# Fitting a nanobody to the helices of a DUF3194 protein

A phenylalanine sits amid charged side chains on a largely helical surface of our target, a DUF3194 domain-containing protein from Thermoprotei. The binder is a nanobody of 114 residues. Every structure here is a computed model, and every statement about binding rests on prediction, not measurement.

Target sequence: MKKKYVINLGINLNSLTETFLEELVIKVNEFIRRSIVSKINLGRDLEVNTSITVELSNSLTCDVLVELISSKPIPIEYEVIIDNIIDDAFKLLEDMLLEVSSNDSGSKH

Starting nanobody: QVQLVESGGGLVQAGGSLRLSCAASGSIRRAYMIGWYRQAPGKQRELVAAIYAGGSIGYADSVKGRFTLSRDNAKNTVYLQMNSLKPEDTAVYYCNVFSVKDYWGQGTQVTVSS

Here is the predicted structure of the unmutated complex.
């Protein structure tokens, strides 16, 4: 499953550091993997691959890919579960963006 | 800042029950996941049970039907009721609050004797 987030927040993108963007990727990935483990029966024959890419230019985008790999048929309901998990991960990402924006003093010399 | 204090661990015979508590010193209203992890000697830390912001609860397959996760918002506390305990449940149990910041307790030992 592949989903894309495009920022729709009125925050100052120029204040976002590379370190913070790396933290976003780590947090989004951690949330997705923890959510999958708790909501999907992985067993021994189901493998999960995740890929998160955050890009900052004139806008901020986050691309999420979740792949399920199994020797057995994968239940159809897992697509809905993963879709909802990714949507919740984007809400976490927005909350992180809002928090760093609210903590930014904005003050310069 | 949120501090998490676990309690309720101890030694119990197989088939017995324990109730773990995790008291939070700060607001956990903005948490995306709140729950319990465990780590046995020589093993990786694994999810046991978690409550999601939408109220749904997930359990690891190894504990489904035996463990119950619950929350008391007035007390800012999360509980793990552990029934039908087995020796393989022996581990240090950690409370976790996953939000924009990630908070962990110090852990409480659970030992299940055969």

Residues are numbered sequentially along each chain, not by an antibody scheme. At the start, the nanobody's CDR1 loop lies over target Phe31 and Asp95, CDR2 meets target Ser35, Ser38 and Lys39, and CDR3 reaches target Lys27, Arg34 and Glu99.

Mutations always belong to the binder. Each candidate is made from, and compared with, the best design so far, called the parent sequence.

## Candidate 1

What does p.Phe98Ala/p.Ser99Met do in CDR3?

Result: Predicted binding is greatly reduced. Binder Phe98 lies against target Lys27, Glu30, Phe31, Arg34 and Leu92, while the Ser99 backbone hydrogen-bonds to target Lys27. The candidate cannot be placed reliably, so its contacts are unknown. Removing such a central ring is a plausible cause, though methionine may contribute.

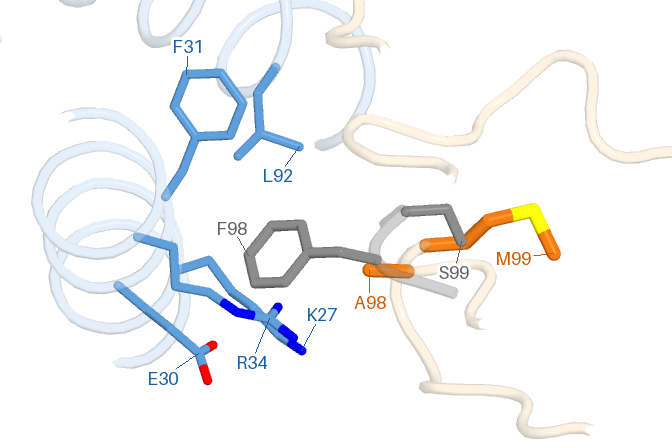
Close-up of p.Phe98Ala/p.Ser99Met with target Lys27, Glu30, Phe31, Arg34 and Leu92, showing old side chains in gray, new ones in orange and target residues in blue. Only one of the repeated predictions is pictured each time, with dashes for its possible hydrogen bonds; the text goes by what most predictions agree on, which may be fewer bonds.

## Candidate 2

How does p.Tyr52Asn/p.Asp102Trp fare?

Result: It is predicted to bind much worse, again without a trustworthy model of the complex. In the parent sequence, CDR2 Tyr52 covers target Ser35, Ser38 and Lys39, and CDR3 Asp102 forms a salt bridge with target Arg34. Asparagine offers less surface and tryptophan has no charge, so either could be responsible.

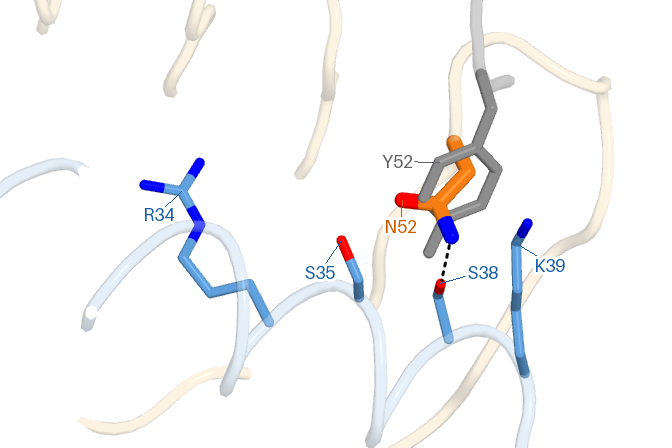
p.Tyr52Asn beside target Arg34, Ser35, Ser38 and Lys39.

## Candidate 3

What follows from p.Tyr32His/p.Met33Ile in CDR1?

Result: Predicted binding is greatly improved, and this becomes the parent sequence. Like tyrosine, binder His32 rests against target Phe31, Lys91 and Leu92 and hydrogen-bonds to Asp95, though it gives up packing with Asp95 and a bond to the Lys91 backbone. Binder Ile33 keeps methionine's contacts with target Phe31 and Arg34.

Elsewhere, binder Ser56 gains a hydrogen bond to target Lys39, and binder Tyr37 loses one to target Arg34. The more compact pair may seat better, but the contacts do not explain so large a gain.

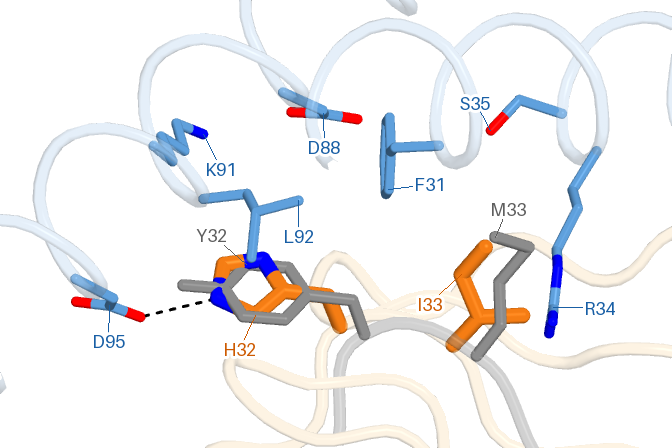
p.Tyr32His/p.Met33Ile with target Phe31, Arg34, Lys91, Leu92 and Asp95.

## Candidate 4

What is the effect of p.His32Lys/p.Val100Ile?

Result: The candidate falls far behind in the prediction. Binder Lys32 makes a salt bridge with target Asp95 but loses histidine's contact with target Lys91. In CDR3, Ile100 touches target Asp95, Met96 and Glu99 just as valine does. Suspicion falls on the flexible lysine, which may fill its space less well than a ring.

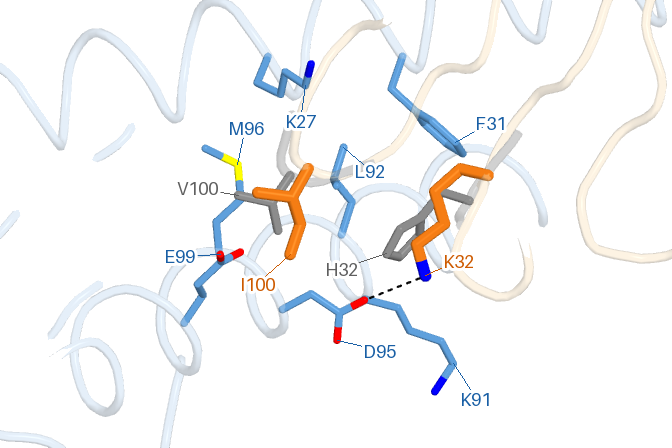
p.His32Lys/p.Val100Ile with target Lys27, Phe31, Lys91, Asp95, Met96 and Glu99.

## Candidate 5

How does p.His32Tyr/p.Val100Arg compare?

Result: It underperforms badly in silico. The restored binder Tyr32 touches only target Phe31 and Leu92, without histidine's bond to Asp95. Binder Arg100 reaches target Glu23 for a salt bridge but leaves the Asp95, Met96 and Glu99 patch. The new charge pair apparently cannot repay these losses.

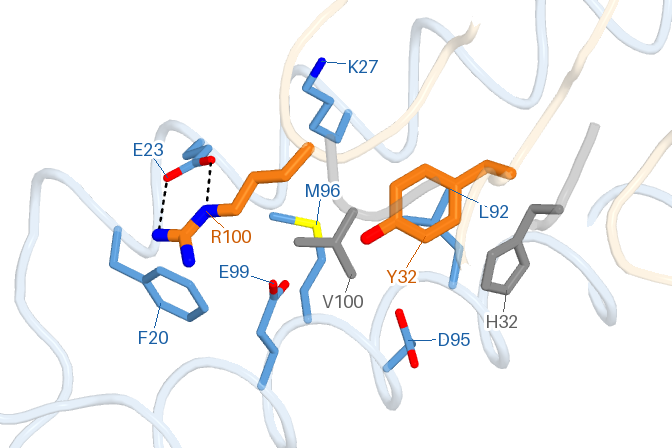
p.His32Tyr/p.Val100Arg with target Glu23, Leu92, Asp95, Met96 and Glu99.

## Candidate 6

What does p.Tyr52Phe/p.Gly58Asn do in CDR2?

Result: It is predicted to bind better and becomes the parent sequence. Binder Phe52 still covers target Ser35, Ser38 and Lys39, without the hydrogen bond to Ser38 or the Phe31 contact that tyrosine has by this stage. Binder Asn58 settles against target Ser38, which glycine only grazes, while framework Leu47 loses target Val37. The hydroxyl seems dispensable, though neither mutation can be credited alone.

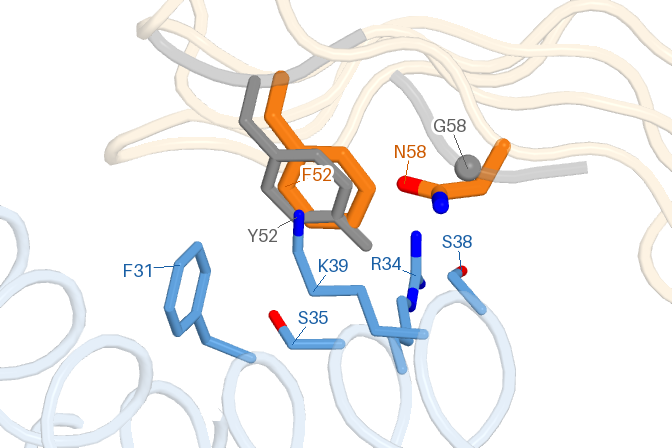
p.Tyr52Phe/p.Gly58Asn with target Phe31, Ser35, Ser38 and Lys39.

## Candidate 7

What comes of p.Phe98Leu/p.Asp102Asn?

Result: Predicted binding is sharply reduced. Binder Leu98 no longer reaches target Lys27 or Leu92, and the binder Ser99 backbone loses its bond to target Lys27. Binder Asn102 replaces a likely repulsion from target Glu30 with a hydrogen bond, but forfeits the Arg34 salt bridge. Binder Tyr37 regains target Arg34, yet that seems too little to replace the ring and the charge.

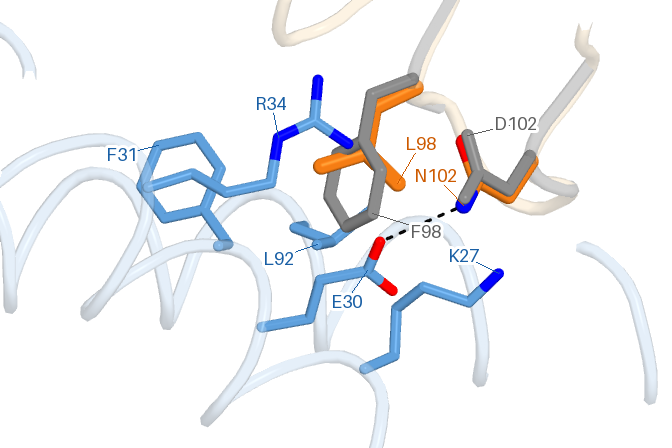
p.Phe98Leu/p.Asp102Asn with target Lys27, Glu30, Phe31, Arg34 and Leu92.

## Candidate 8

How does CDR3 respond to p.Ser99Gly/p.Lys101Tyr?

Result: The candidate comes out ahead in the prediction and becomes the parent sequence. Binder Gly99 keeps the bond to target Lys27, which uses only backbone. Binder Lys101 merely brushes that like-charged lysine, whereas Tyr101 lies against target Glu99 and hydrogen-bonds to it. This new attachment may explain the gain, even though binder Phe98 loses target Leu92, but glycine could also help the loop bend.

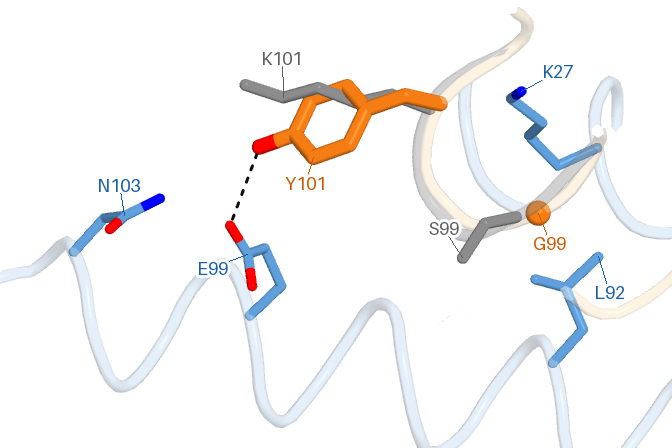
p.Ser99Gly/p.Lys101Tyr with target Lys27, Leu92, Glu99 and Asn103.

## Candidate 9

What happens with p.Phe52Leu/p.Asn58Tyr?

Result: It is predicted to bind far worse. Binder Leu52 loses target Ser35. Binder Tyr58 still touches target Ser38 but lacks the hydrogen bond to Lys39 that Asn58 makes in the current parent sequence. Binder Ser56 also releases target Lys39, and Leu47 leaves target Ser38, suggesting that this whole edge loosens.

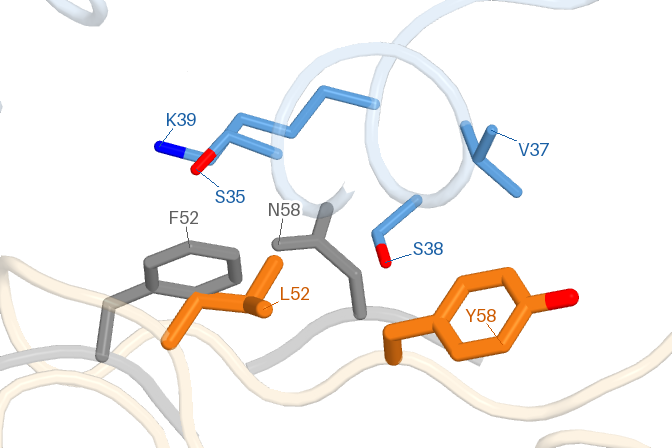
p.Phe52Leu/p.Asn58Tyr with target Ser35, Val37, Ser38 and Lys39.

## Candidate 10

Where does p.Phe52Ser/p.Gly99Ala land?

Result: It lands far behind in the prediction. Binder Ser52 leaves target Ser35 and Ser38 and scarcely reaches Lys39, and binder Asn58 loses its bond to that lysine. Binder Ala99 preserves the backbone bond to target Lys27, so the missing ring is the likelier cause.

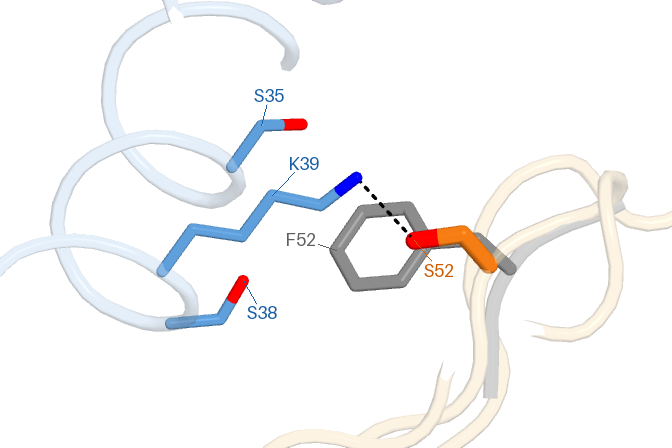
p.Phe52Ser with target Ser35, Ser38 and Lys39.

## Candidate 11

What is the effect of p.Ser56Phe/p.Val100Tyr?

Result: Predicted binding is heavily reduced. In CDR2, Phe56 leans on target Ser38 and Lys39, but neither it nor binder Asn58 hydrogen-bonds to the lysine. Binder Tyr100 keeps target Met96 and Glu99 but loses Asp95, and binder Tyr101 detaches from target Glu99. The added bulk may disturb both loops.

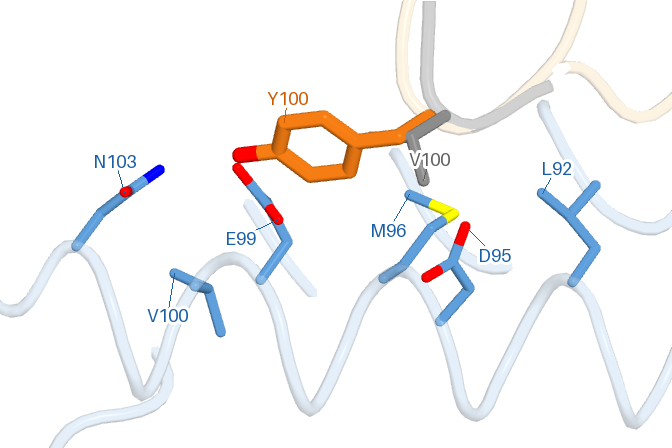
p.Val100Tyr with target Leu92, Asp95, Met96, Glu99 and Asn103.

## Candidate 12

How does p.Val100Tyr/p.Tyr101Asp fare?

Result: It underperforms in silico. Binder Tyr100 again misses target Asp95. Binder Asp101 gives up tyrosine's packing and hydrogen bond with target Glu99 and only skims Lys27. An acid is probably a poor partner for that glutamate, though both mutations remove contacts.

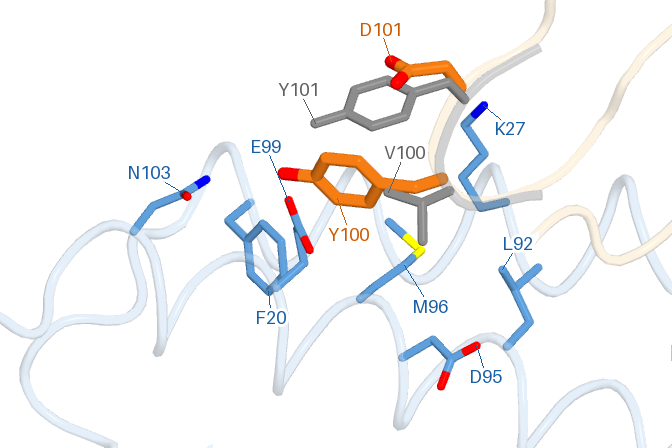
p.Val100Tyr/p.Tyr101Asp with target Lys27, Asp95, Met96 and Glu99.

## Candidate 13

What does p.Ser56Glu/p.Val100Ile do?

Result: Predicted binding is essentially unchanged, and the parent sequence stays. Binder Glu56 turns a hydrogen bond with target Lys39 into a salt bridge, and Ile100 preserves valine's contacts. Binder Asp102 no longer sits close to target Glu30, but Asn58 loses its bond to target Lys39 and Tyr101 its packing with target Glu99. Gains and losses may cancel. Isoleucine looks tolerable, which strengthens the case against Lys32 in candidate 4.

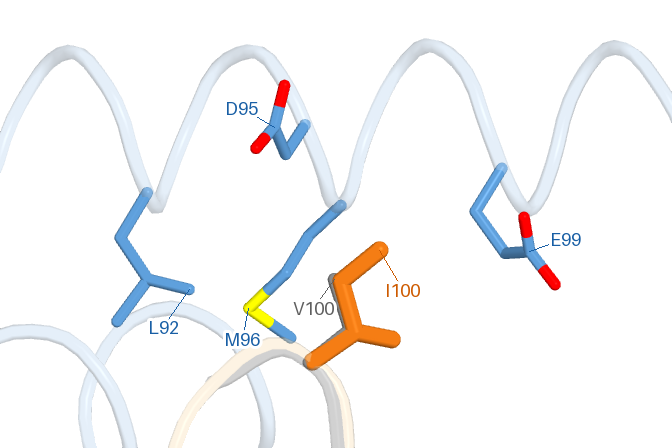
p.Val100Ile with target Leu92, Asp95, Met96 and Glu99.

## Candidate 14

What follows from p.Asn96His/p.Val100Thr?

Result: The candidate is predicted to bind much worse. In CDR3, His96 touches target Arg34 without asparagine's hydrogen bond, and binder Asp102 loses its salt bridge there, although Tyr37 gains a bond. Binder Thr100, valine-shaped but polar, loses target Asp95 and the backbone bond to Lys27. Binder Asn58 also releases target Lys39. Either mutation could drive the decline.

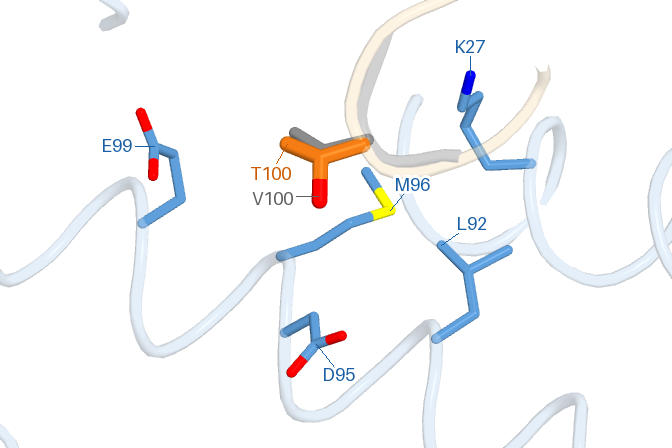
p.Val100Thr with target Lys27, Asp95, Met96 and Glu99.

## Candidate 15

How does p.Ser56Gly/p.Val100Tyr compare?

Result: It underperforms by a wide margin in silico. Binder Gly56 has no lasting contact, and both it and Asn58 lack a bond to target Lys39. Binder Tyr100 loses target Asp95 while Tyr101 comes away from target Glu99. The resemblance to candidate 11 suggests that these polar links matter, whether residue 56 grows or shrinks.

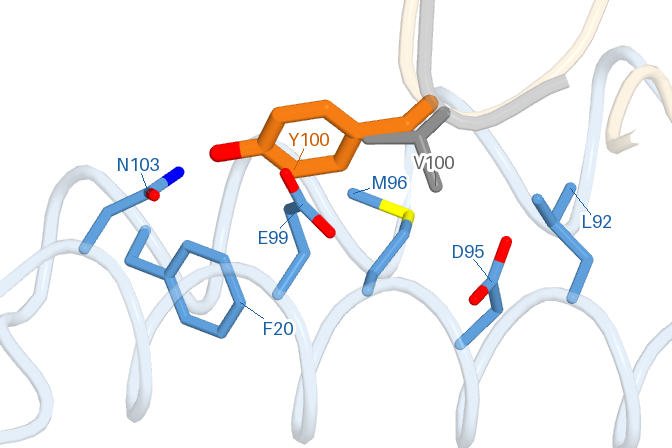
p.Val100Tyr with target Phe20, Asp95, Met96 and Glu99.

## Candidate 16

What comes of p.His32Met/p.Phe98Leu?

Result: Predicted binding is greatly reduced. Binder Met32 keeps target Phe31 and Leu92 and reaches Asp88, but loses Lys91 and the hydrogen bond to Asp95. Binder Leu98 retains only target Phe31 and Arg34, and Asn58 releases target Lys39. As in candidate 7, residue 99 loses its backbone bond to target Lys27, hinting that the Phe98 ring helps position the loop.

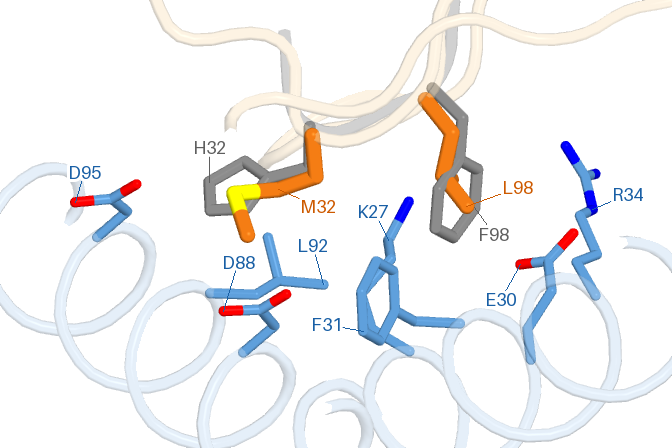
p.His32Met/p.Phe98Leu with target Lys27, Glu30, Phe31, Arg34, Asp88 and Asp95.

## Candidate 17

What happens with p.His32Arg/p.Asn58Asp?

Result: It comes out about level in the prediction, so the parent sequence stays. Binder Arg32 forms a salt bridge with target Asp95 and, unlike lysine, keeps target Lys91 along with Phe31 and Leu92. Its flat guanidinium group may stand in for a ring. Binder Asp58 hydrogen-bonds to target Ser38 and pairs with Lys39, yet the added charges bring no net predicted gain.

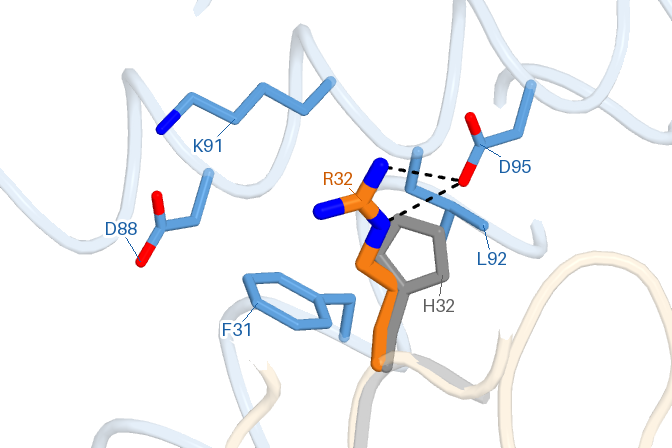
p.His32Arg with target Phe31, Asp88, Lys91, Leu92 and Asp95.

## Candidate 18

What is the effect of p.Arg30Phe/p.Val100Tyr?

Result: It is predicted to bind worse. In CDR1, Arg30 by now only grazes target Asp95 and Glu99, and Phe30 finds no stable partner. Binder Tyr100 loses target Asp95 and its backbone bond to Lys27, while Tyr101 stops packing with target Glu99. Every candidate carrying Tyr100 falls behind, which implicates it, although it is never tested alone.

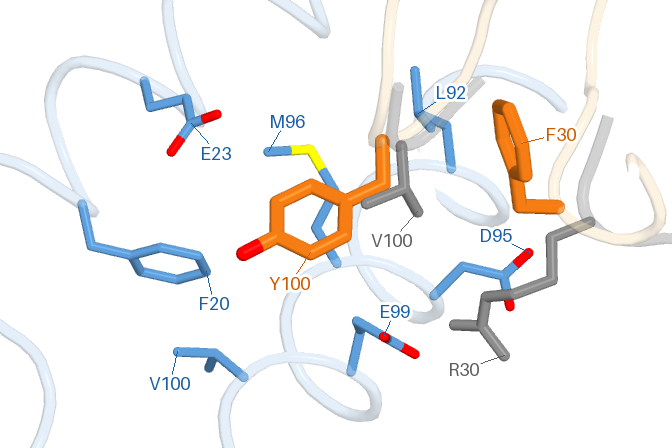
p.Arg30Phe/p.Val100Tyr with target Glu23, Asp95, Met96 and Glu99.

## The overall best design

Candidate 8 is the best design and is predicted, with a confidently modelled interface, to bind far better than the start. It carries p.Tyr32His/p.Met33Ile/p.Tyr52Phe/p.Gly58Asn/p.Ser99Gly/p.Lys101Tyr.

Final nanobody: QVQLVESGGGLVQAGGSLRLSCAASGSIRRAHIIGWYRQAPGKQRELVAAIFAGGSINYADSVKGRFTLSRDNAKNTVYLQMNSLKPEDTAVYYCNVFGVYDYWGQGTQVTVSS

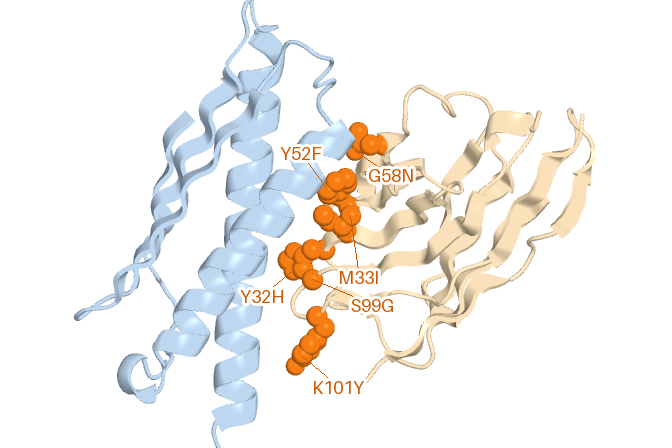
The whole final complex, with the target in pale blue, the binder in pale orange and side chains that differ from the start as orange spheres.

## What this target wants from a binder

Because the mutations come in pairs, single-position preferences are inferences. Around target Phe31, the predictions favor binder Phe98, Ile33 and a residue 32 that both packs near target Lys91 and bonds to Asp95, such as histidine or possibly arginine. Target Arg34 is best met by binder Asn96 and Asp102.

Over target Ser35, Ser38 and Lys39, they favor an aromatic ring at binder position 52, with polar partners for the lysine at 56 and 58. Acids there appear tolerated, without a clear advantage.

Along CDR3, they favor a small residue 99 whose backbone reaches target Lys27, valine or perhaps isoleucine at 100 against target Asp95 and Met96, and tyrosine at 101 against target Glu99.

The predictions argue against removing the rings at binder positions 52 and 98, stripping Arg34 of its partners on the binder, or placing tyrosine, arginine or threonine at 100. They also discourage trading a close fit for a salt bridge, since no candidate whose mutations add one comes out ahead.